Designing a minibinder for a hemocin immunity protein

The target, a hemocin immunity protein from Acinetobacter: MTSNPKIGPHEEIELELMKVNQKKIALFDFFPEEFREPCDNGEINLIFSKIKSRLKDLEIDVYIFYIHNEKDNAYRLLELINKQLNITKINIDLEREIGHLLGYKEKDIDFYIDKIQKAK

The starting design, a 94-residue minibinder: QSLLERVIEAAIEAEFEEDGEQVLPPPSPPPLPGLRPIWSEIVVTFGRDEESGLKRVVINVITVAKDENDNLLAVIEEYDIIDGVRTVRTYVVN

Backbone model:
Amino acid sequence: MTSNPKIGPHEEIELELMKVNQKKIALFDFFPEEFREPCDNGEINLIFSKIKSRLKDLEIDVYIFYIHNEKDNAYRLLELINKQLNITKINIDLEREIGHLLGYKEKDIDFYIDKIQKAK
Amino acid sequence: QSLLERVIEAAIEAEFEEDGEQVLPPPSPPPLPGLRPIWSEIVVTFGRDEESGLKRVVINVITVAKDENDNLLAVIEEYDIIDGVRTVRTYVVN
């Protein structure tokens, strides 16, 4: 009997969850200050990429933090984000895989997908 | 300057080439008093206003959160930008 912890790229407990291997990968559009020391001491790894938007002159900073043994999944996430920016229509399968890599439960992913479809 | 502010400025400049949609990586969540954010994304829709024929960009900042009773909800902040003139509204969906 476990509910997923609330998982989001900006929750204050993300780092603590990663330190105890309960969250494997985190995604931010900036470098959160609390991640500096764990990155400096090698406890948490970082992938940084600048991704071009379809809007002219807009580049998006992508920071992906991951724990040991998650390098392939972290690069998969980066690949999916790049794909997300190259399609012209929302791709539900893509959003679902991103949600899984970030550690969301299927139920939370279903809720999010329902809301982005209704907001259109 | 936040990602959202940069997206808004770019949309006012209206430099897109094709109609369509783009999902952007999660922004820093805005403060949402009484709520615990879970997931946030920016959805940008490029198109044209049917009535005027002018360029139109719709930006939806969609944040999924839980309230104090653990109910899931979405807070949607919508920027509707026609030829650089914006209308903003915010609403909650359960």

The binder begins with its first helix against target L55 and L58, and its first strand running past target I60, I90 and L27. Its later strands cover the target helix bearing F111, Y112, K115 and I116. Every structure and every effect on binding described here is computed, not measured. Each variant is made from the working design, the best so far, and compared with it.

1. Problem: What do P27V, in a binder loop, and E41G, in strand 2, do? Solution: The modelled interface improves greatly, and both replacements are kept. E41 hydrogen-bonds to target Q84 and Y112 but sits near the like-charged target E95, a repulsion that glycine removes. V27 gives up a backbone hydrogen bond to target H10 and only grazes target D29. Charge relief may outweigh the lost bonds, though neither replacement is tested alone.

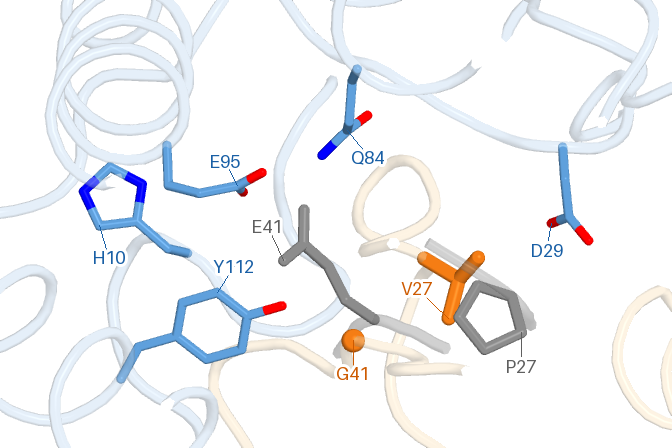
E41G and P27V near target H10, D29, Q84, E95 and Y112, with old side chains gray, new ones orange and target residues blue. Here and below, any dashes link polar atoms that lie close in one sampled model; the discussion ignores those that don't recur across predictions.

2. Problem: How do V43Q in strand 2 and L72M in strand 4 fare? Solution: The variant ranks lower. Q43 keeps valine's contact with target I116, adds a hydrogen bond to its backbone and reaches target I90, but places a polar group among isoleucines. M72 holds target F111 and loses target D108. Either could be responsible.

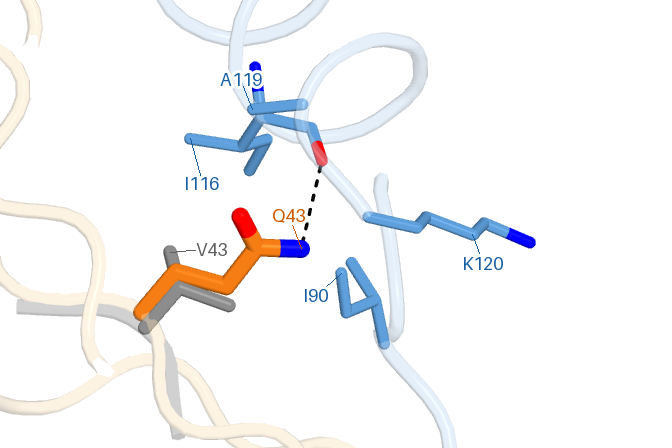
V43Q with target I90, I116, A119 and K120.

3. Problem: What follows from P26H in strand 1 and W39R in strand 2? Solution: The pair is predicted to be beneficial and joins the working design. H26 trades target I98 and L102 for P9 and F28, and hydrogen-bonds to the backbone of target L27, which proline cannot do. R39 lies against target Y104 and Y112 as tryptophan did, losing target D108. The new bond is a plausible contributor, but the credit is shared.

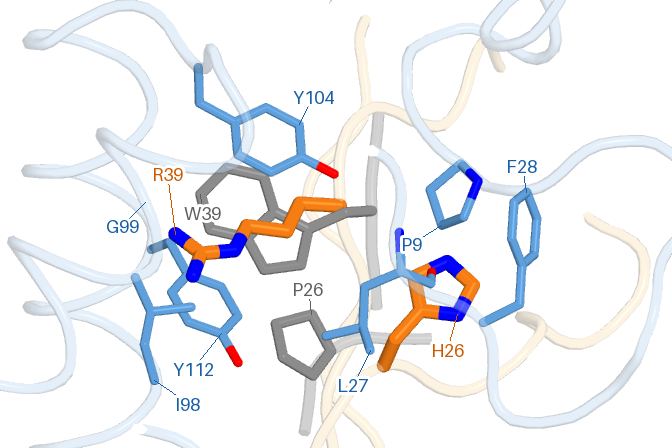
W39R and P26H among target P9, L27, F28, Y104 and Y112.

4. Problem: What about L24V in strand 1 with P37F in strand 2? Solution: The predicted effect is neutral, so the working design stands. V24 rests on target I60 and L85, where leucine had little contact. F37 meets target H10 but loses a backbone hydrogen bond with target E11 and packing on E12. Gains and losses may cancel.

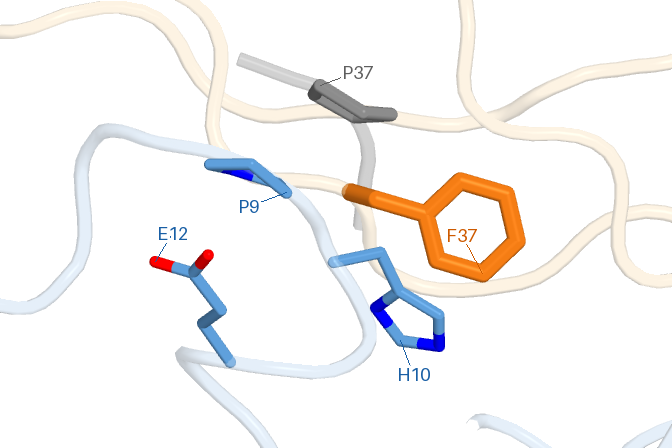
P37F beside target P9, H10 and E12.

5. Problem: What happens with H26P in strand 1 and G41R in strand 2? Solution: The modelled interface deteriorates sharply. Proline keeps only its packing on target L27, while R41 gains a salt bridge to target E95 and a hydrogen bond to Y112. These attractive contacts do not rescue the variant. Losing histidine may be costly, or position 41 may lack room for a long side chain of either charge.

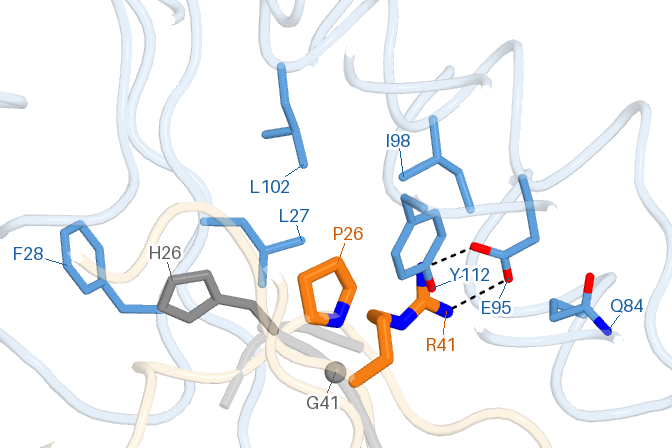
H26P and G41R with target L27, F28, E95 and Y112.

6. Problem: What does I62N do in strand 3? Solution: It is predicted to be harmful. Isoleucine spans target K115, I116 and A119, whereas asparagine reaches only I116. This single replacement suggests that the face of that target helix needs a substantial nonpolar partner.

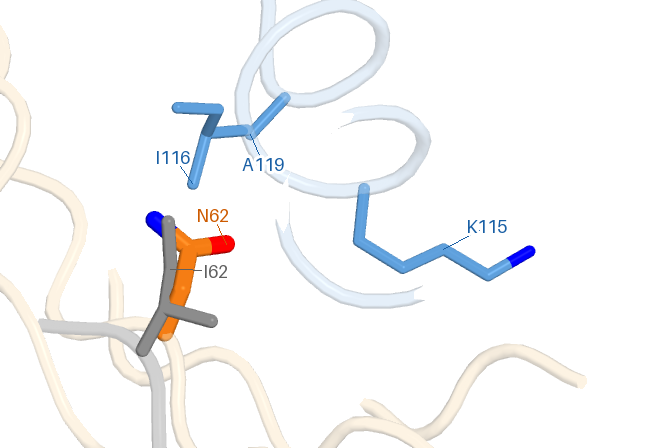
I62N facing target K115, I116 and A119.

7. Problem: How do L3F in the first helix and L73I in strand 4 compare? Solution: The ranking hardly moves, and neither is kept. Position 3 exchanges target D29 for I60, a more natural partner for a nonpolar group, with no evident benefit. Position 73 only brushes target F111 before and after.

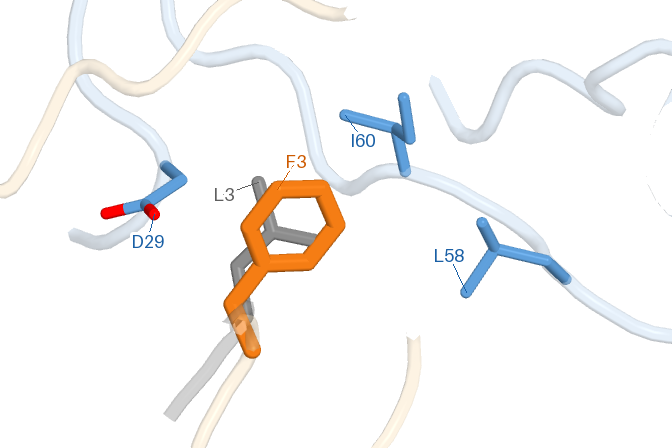
L3F near target D29, L58 and I60.

8. Problem: What is the effect of F16L, in the loop after the first helix? Solution: It is predicted to be harmless but no better, and is set aside. Both side chains merely skim target R54, so there is probably little to lose.

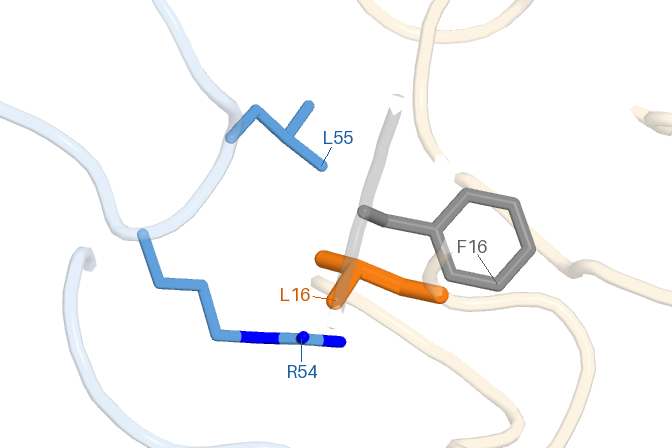
F16L beside target R54 and L55.

9. Problem: What comes of I38K in strand 2 and L72V in strand 4? Solution: This variant ranks lower. K38 forms a salt bridge with target D108 but gives up packing on target Y104 and D108, and its backbone hydrogen bond moves from target H10 to Y104. V72 still meets target F111. Binder H26 also leaves target L27 and F28, so the cost may extend beyond the replaced positions.

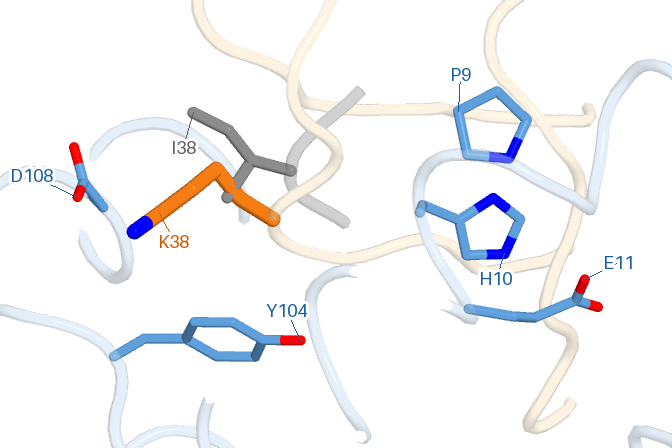
I38K with target H10, Y104 and D108.

10. Problem: How does I76V fare in strand 4? Solution: The prediction is neutral, and isoleucine stays. Either residue sits at the fringe of target A119, where removing a methyl group changes no contacts.

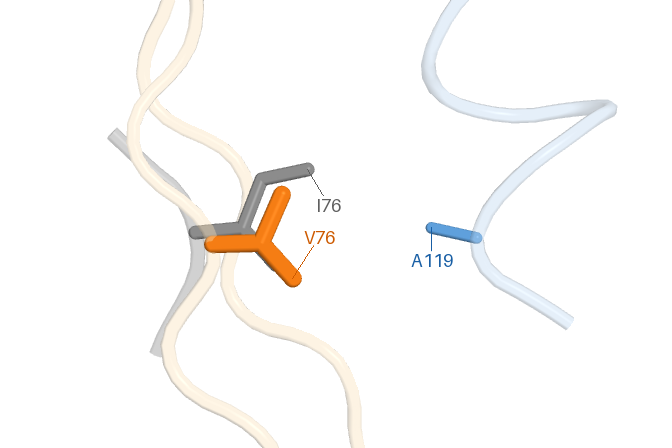
I76V near target A119.

11. Problem: What do G20V in strand 1 and A74V in strand 4 do? Solution: They are predicted to be strongly deleterious, and the variant has no reliable placement on the target. Beforehand, G20 lies just within reach of target T88 and A74 rests on target K115. Branched valine could crowd either spot or strain the backbone at 20, but without a trustworthy structure this is conjecture.

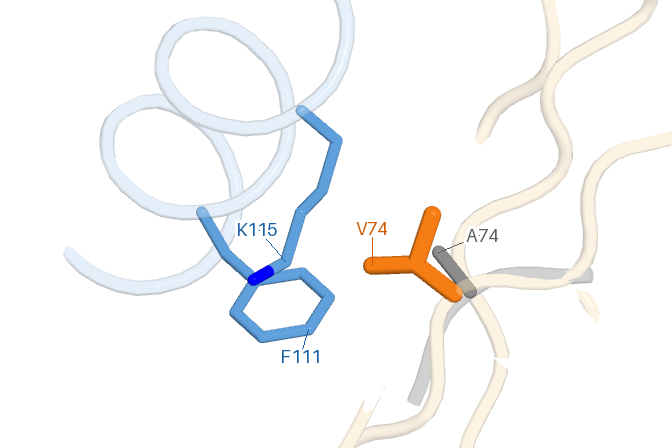
A74V near target F111 and K115, with the variant laid onto the earlier design's pose.

12. Problem: What does R6Y do in the first helix? Solution: The modelled interface deteriorates. Arginine lies along target L58 and hydrogen-bonds to the backbone of target E59. Tyrosine loses the bond and most of that packing, suggesting that a stiff ring cannot stand in for a long, flexible hydrogen-bond donor here.

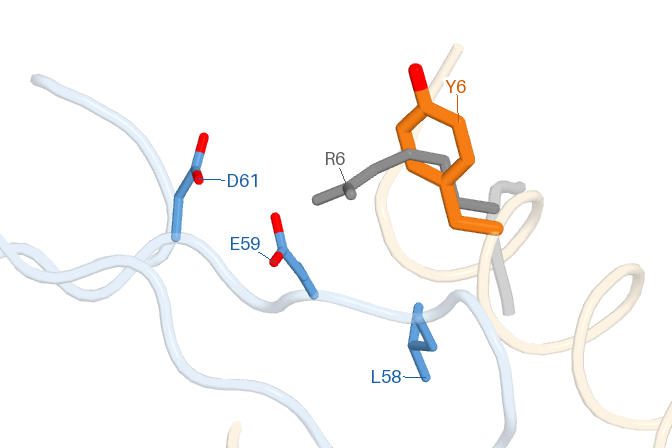
R6Y with target L58, E59 and D61.

13. Problem: What about V43M in strand 2 with A74P in strand 4? Solution: The variant ranks far lower. M43 leaves target I116 for I90. P74 adds target F111 to its contact with K115, but proline lacks the backbone NH used in strand pairing and may distort the sheet. Both positions have now appeared twice in lower-ranked variants, always with another replacement.

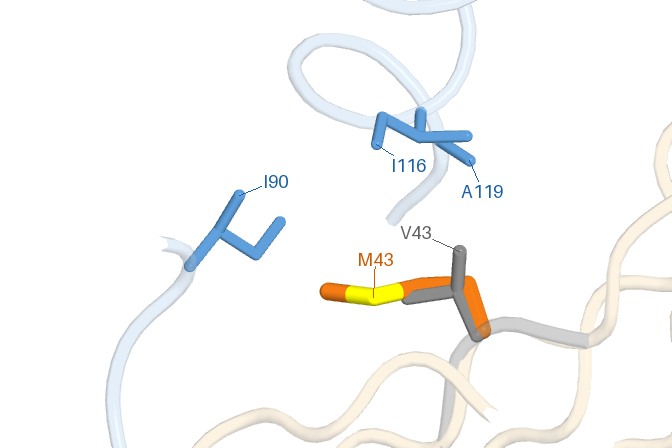
V43M among target I90, I116 and A119.

14. Problem: How does Q22L fare in strand 1? Solution: It is predicted to be neutral and is not carried forward. Leucine keeps contact with target L85, loses the hydrogen bond to its backbone, and trades target R54 for L55. Nonpolar packing perhaps compensates for the bond.

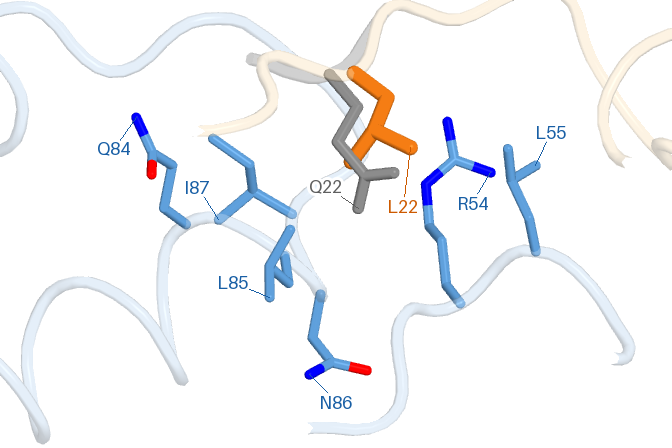
Q22L beside target R54, L55 and L85.

15. Problem: What follows from H26P in strand 1 and N60T in strand 3? Solution: The pair is predicted to be harmful. P26 again loses target P9, F28 and the hydrogen bond to the L27 backbone. The shorter T60 touches target A119 but no longer bonds to its backbone. Both reversions to proline rank lower, which supports histidine without isolating its effect.

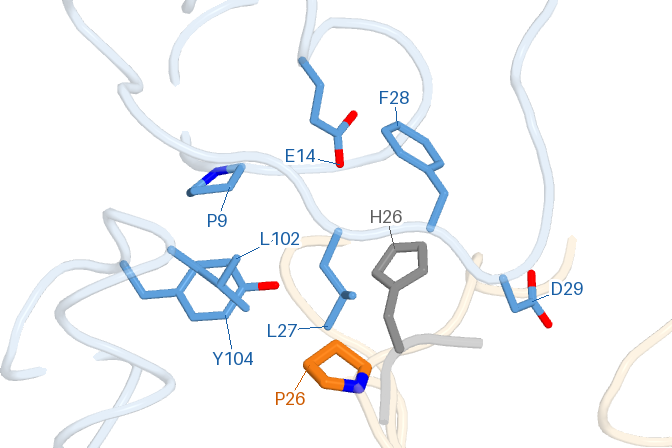
H26P near target P9, L27 and F28.

16. Problem: What do I62S and V64Y do in strand 3? Solution: The modelled interface deteriorates severely. Serine makes no lasting contact where isoleucine covers target K115, I116 and A119. Y64 adds target K115 to F111 and Y112, yet fails to compensate. This fits the I62N result, although tyrosine's bulk may also hurt.

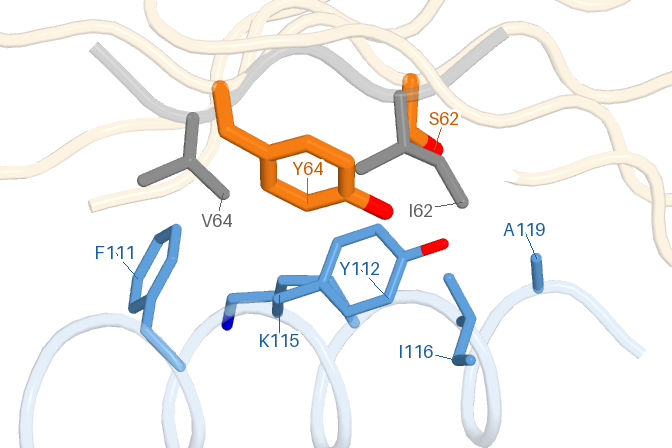
V64Y and I62S against target F111, Y112, K115, I116 and A119.

17. Problem: What is the effect of P25F in strand 1? Solution: It is predicted to be helpful and enters the working design. Proline touches target I60, I81 and L85. Phenylalanine gives up I81 but adds target S53, L55 and L58, plausibly filling this mostly nonpolar patch better. The binder also shifts on the target, bringing its A10 and A14 against target K56, so the gain may not be purely local.

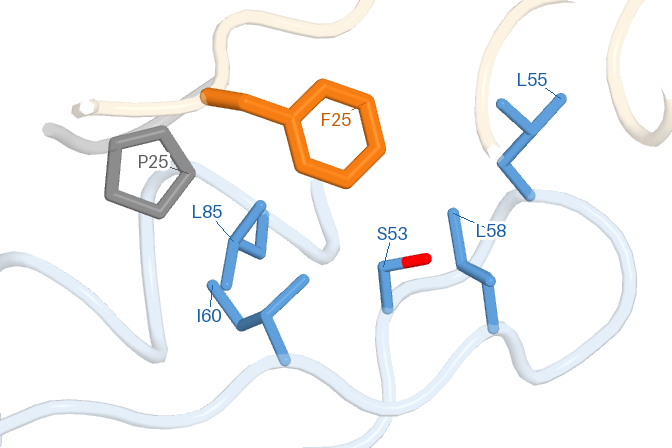
P25F with target S53, L55, L58, I60 and L85, the old binder laid onto the new pose.

18. Problem: How do L4V in the first helix and P37E in strand 2 fare? Solution: The ranking is essentially unchanged, and neither is kept. Position 4 has no consistent target contact in either form. E37 preserves the backbone hydrogen bond with target E11 but puts a like charge near target E12, at no apparent net cost.

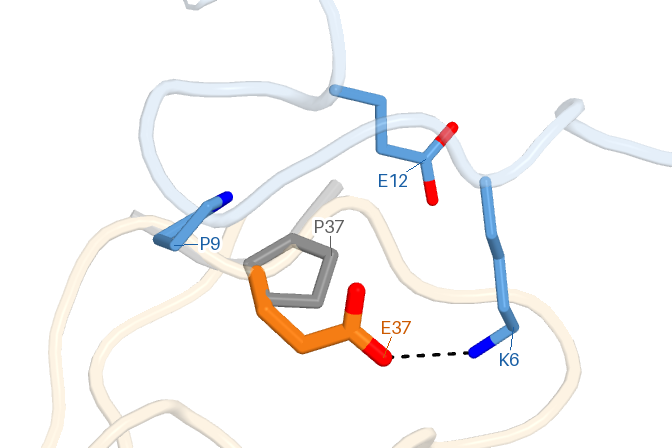
P37E near target K6, P9 and E12.

The best design overall is variant 17, carrying P25F, P26H, P27V, W39R and E41G. It ranks far above the start, and its interface is predicted with confidence.

The final sequence: QSLLERVIEAAIEAEFEEDGEQVLFHVSPPPLPGLRPIRSGIVVTFGRDEESGLKRVVINVITVAKDENDNLLAVIEEYDIIDGVRTVRTYVVN

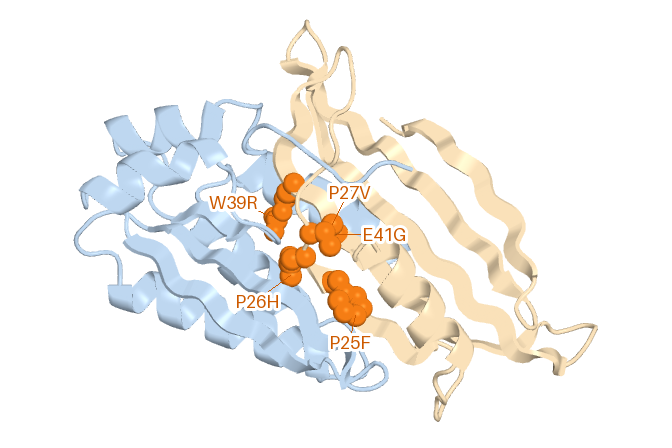
The final complex, with the target pale blue, the binder pale orange and side chains that differ from the start as orange spheres.

The predictions favor nonpolar cover on two target surfaces. The patch around target L55, L58, I60 and L85 suits an aromatic ring at binder position 25, with arginine at 6 reaching the target E59 backbone. The helix from target F111 to A119 suits isoleucine at 62. Single replacements support these three choices.

Paired replacements point more tentatively to histidine at 26, which in the final pose touches target L27 and I98 and hydrogen-bonds to E95. They also favor glycine at 41, isoleucine at 38 and arginine at 39 against target Y104, and compact V43, V64 and A74 along the helix, alongside L72 and N60. Binder positions 4, 16, 22, 37 and 76 appear tolerant of the changes tried.

The predictions argue against a small polar residue at 62, tyrosine at 6 and, less certainly, proline at 26 or larger side chains at 20, 41, 43 and 74. A new salt bridge is no guarantee against this target, since both variants that place one at a replaced position rank lower.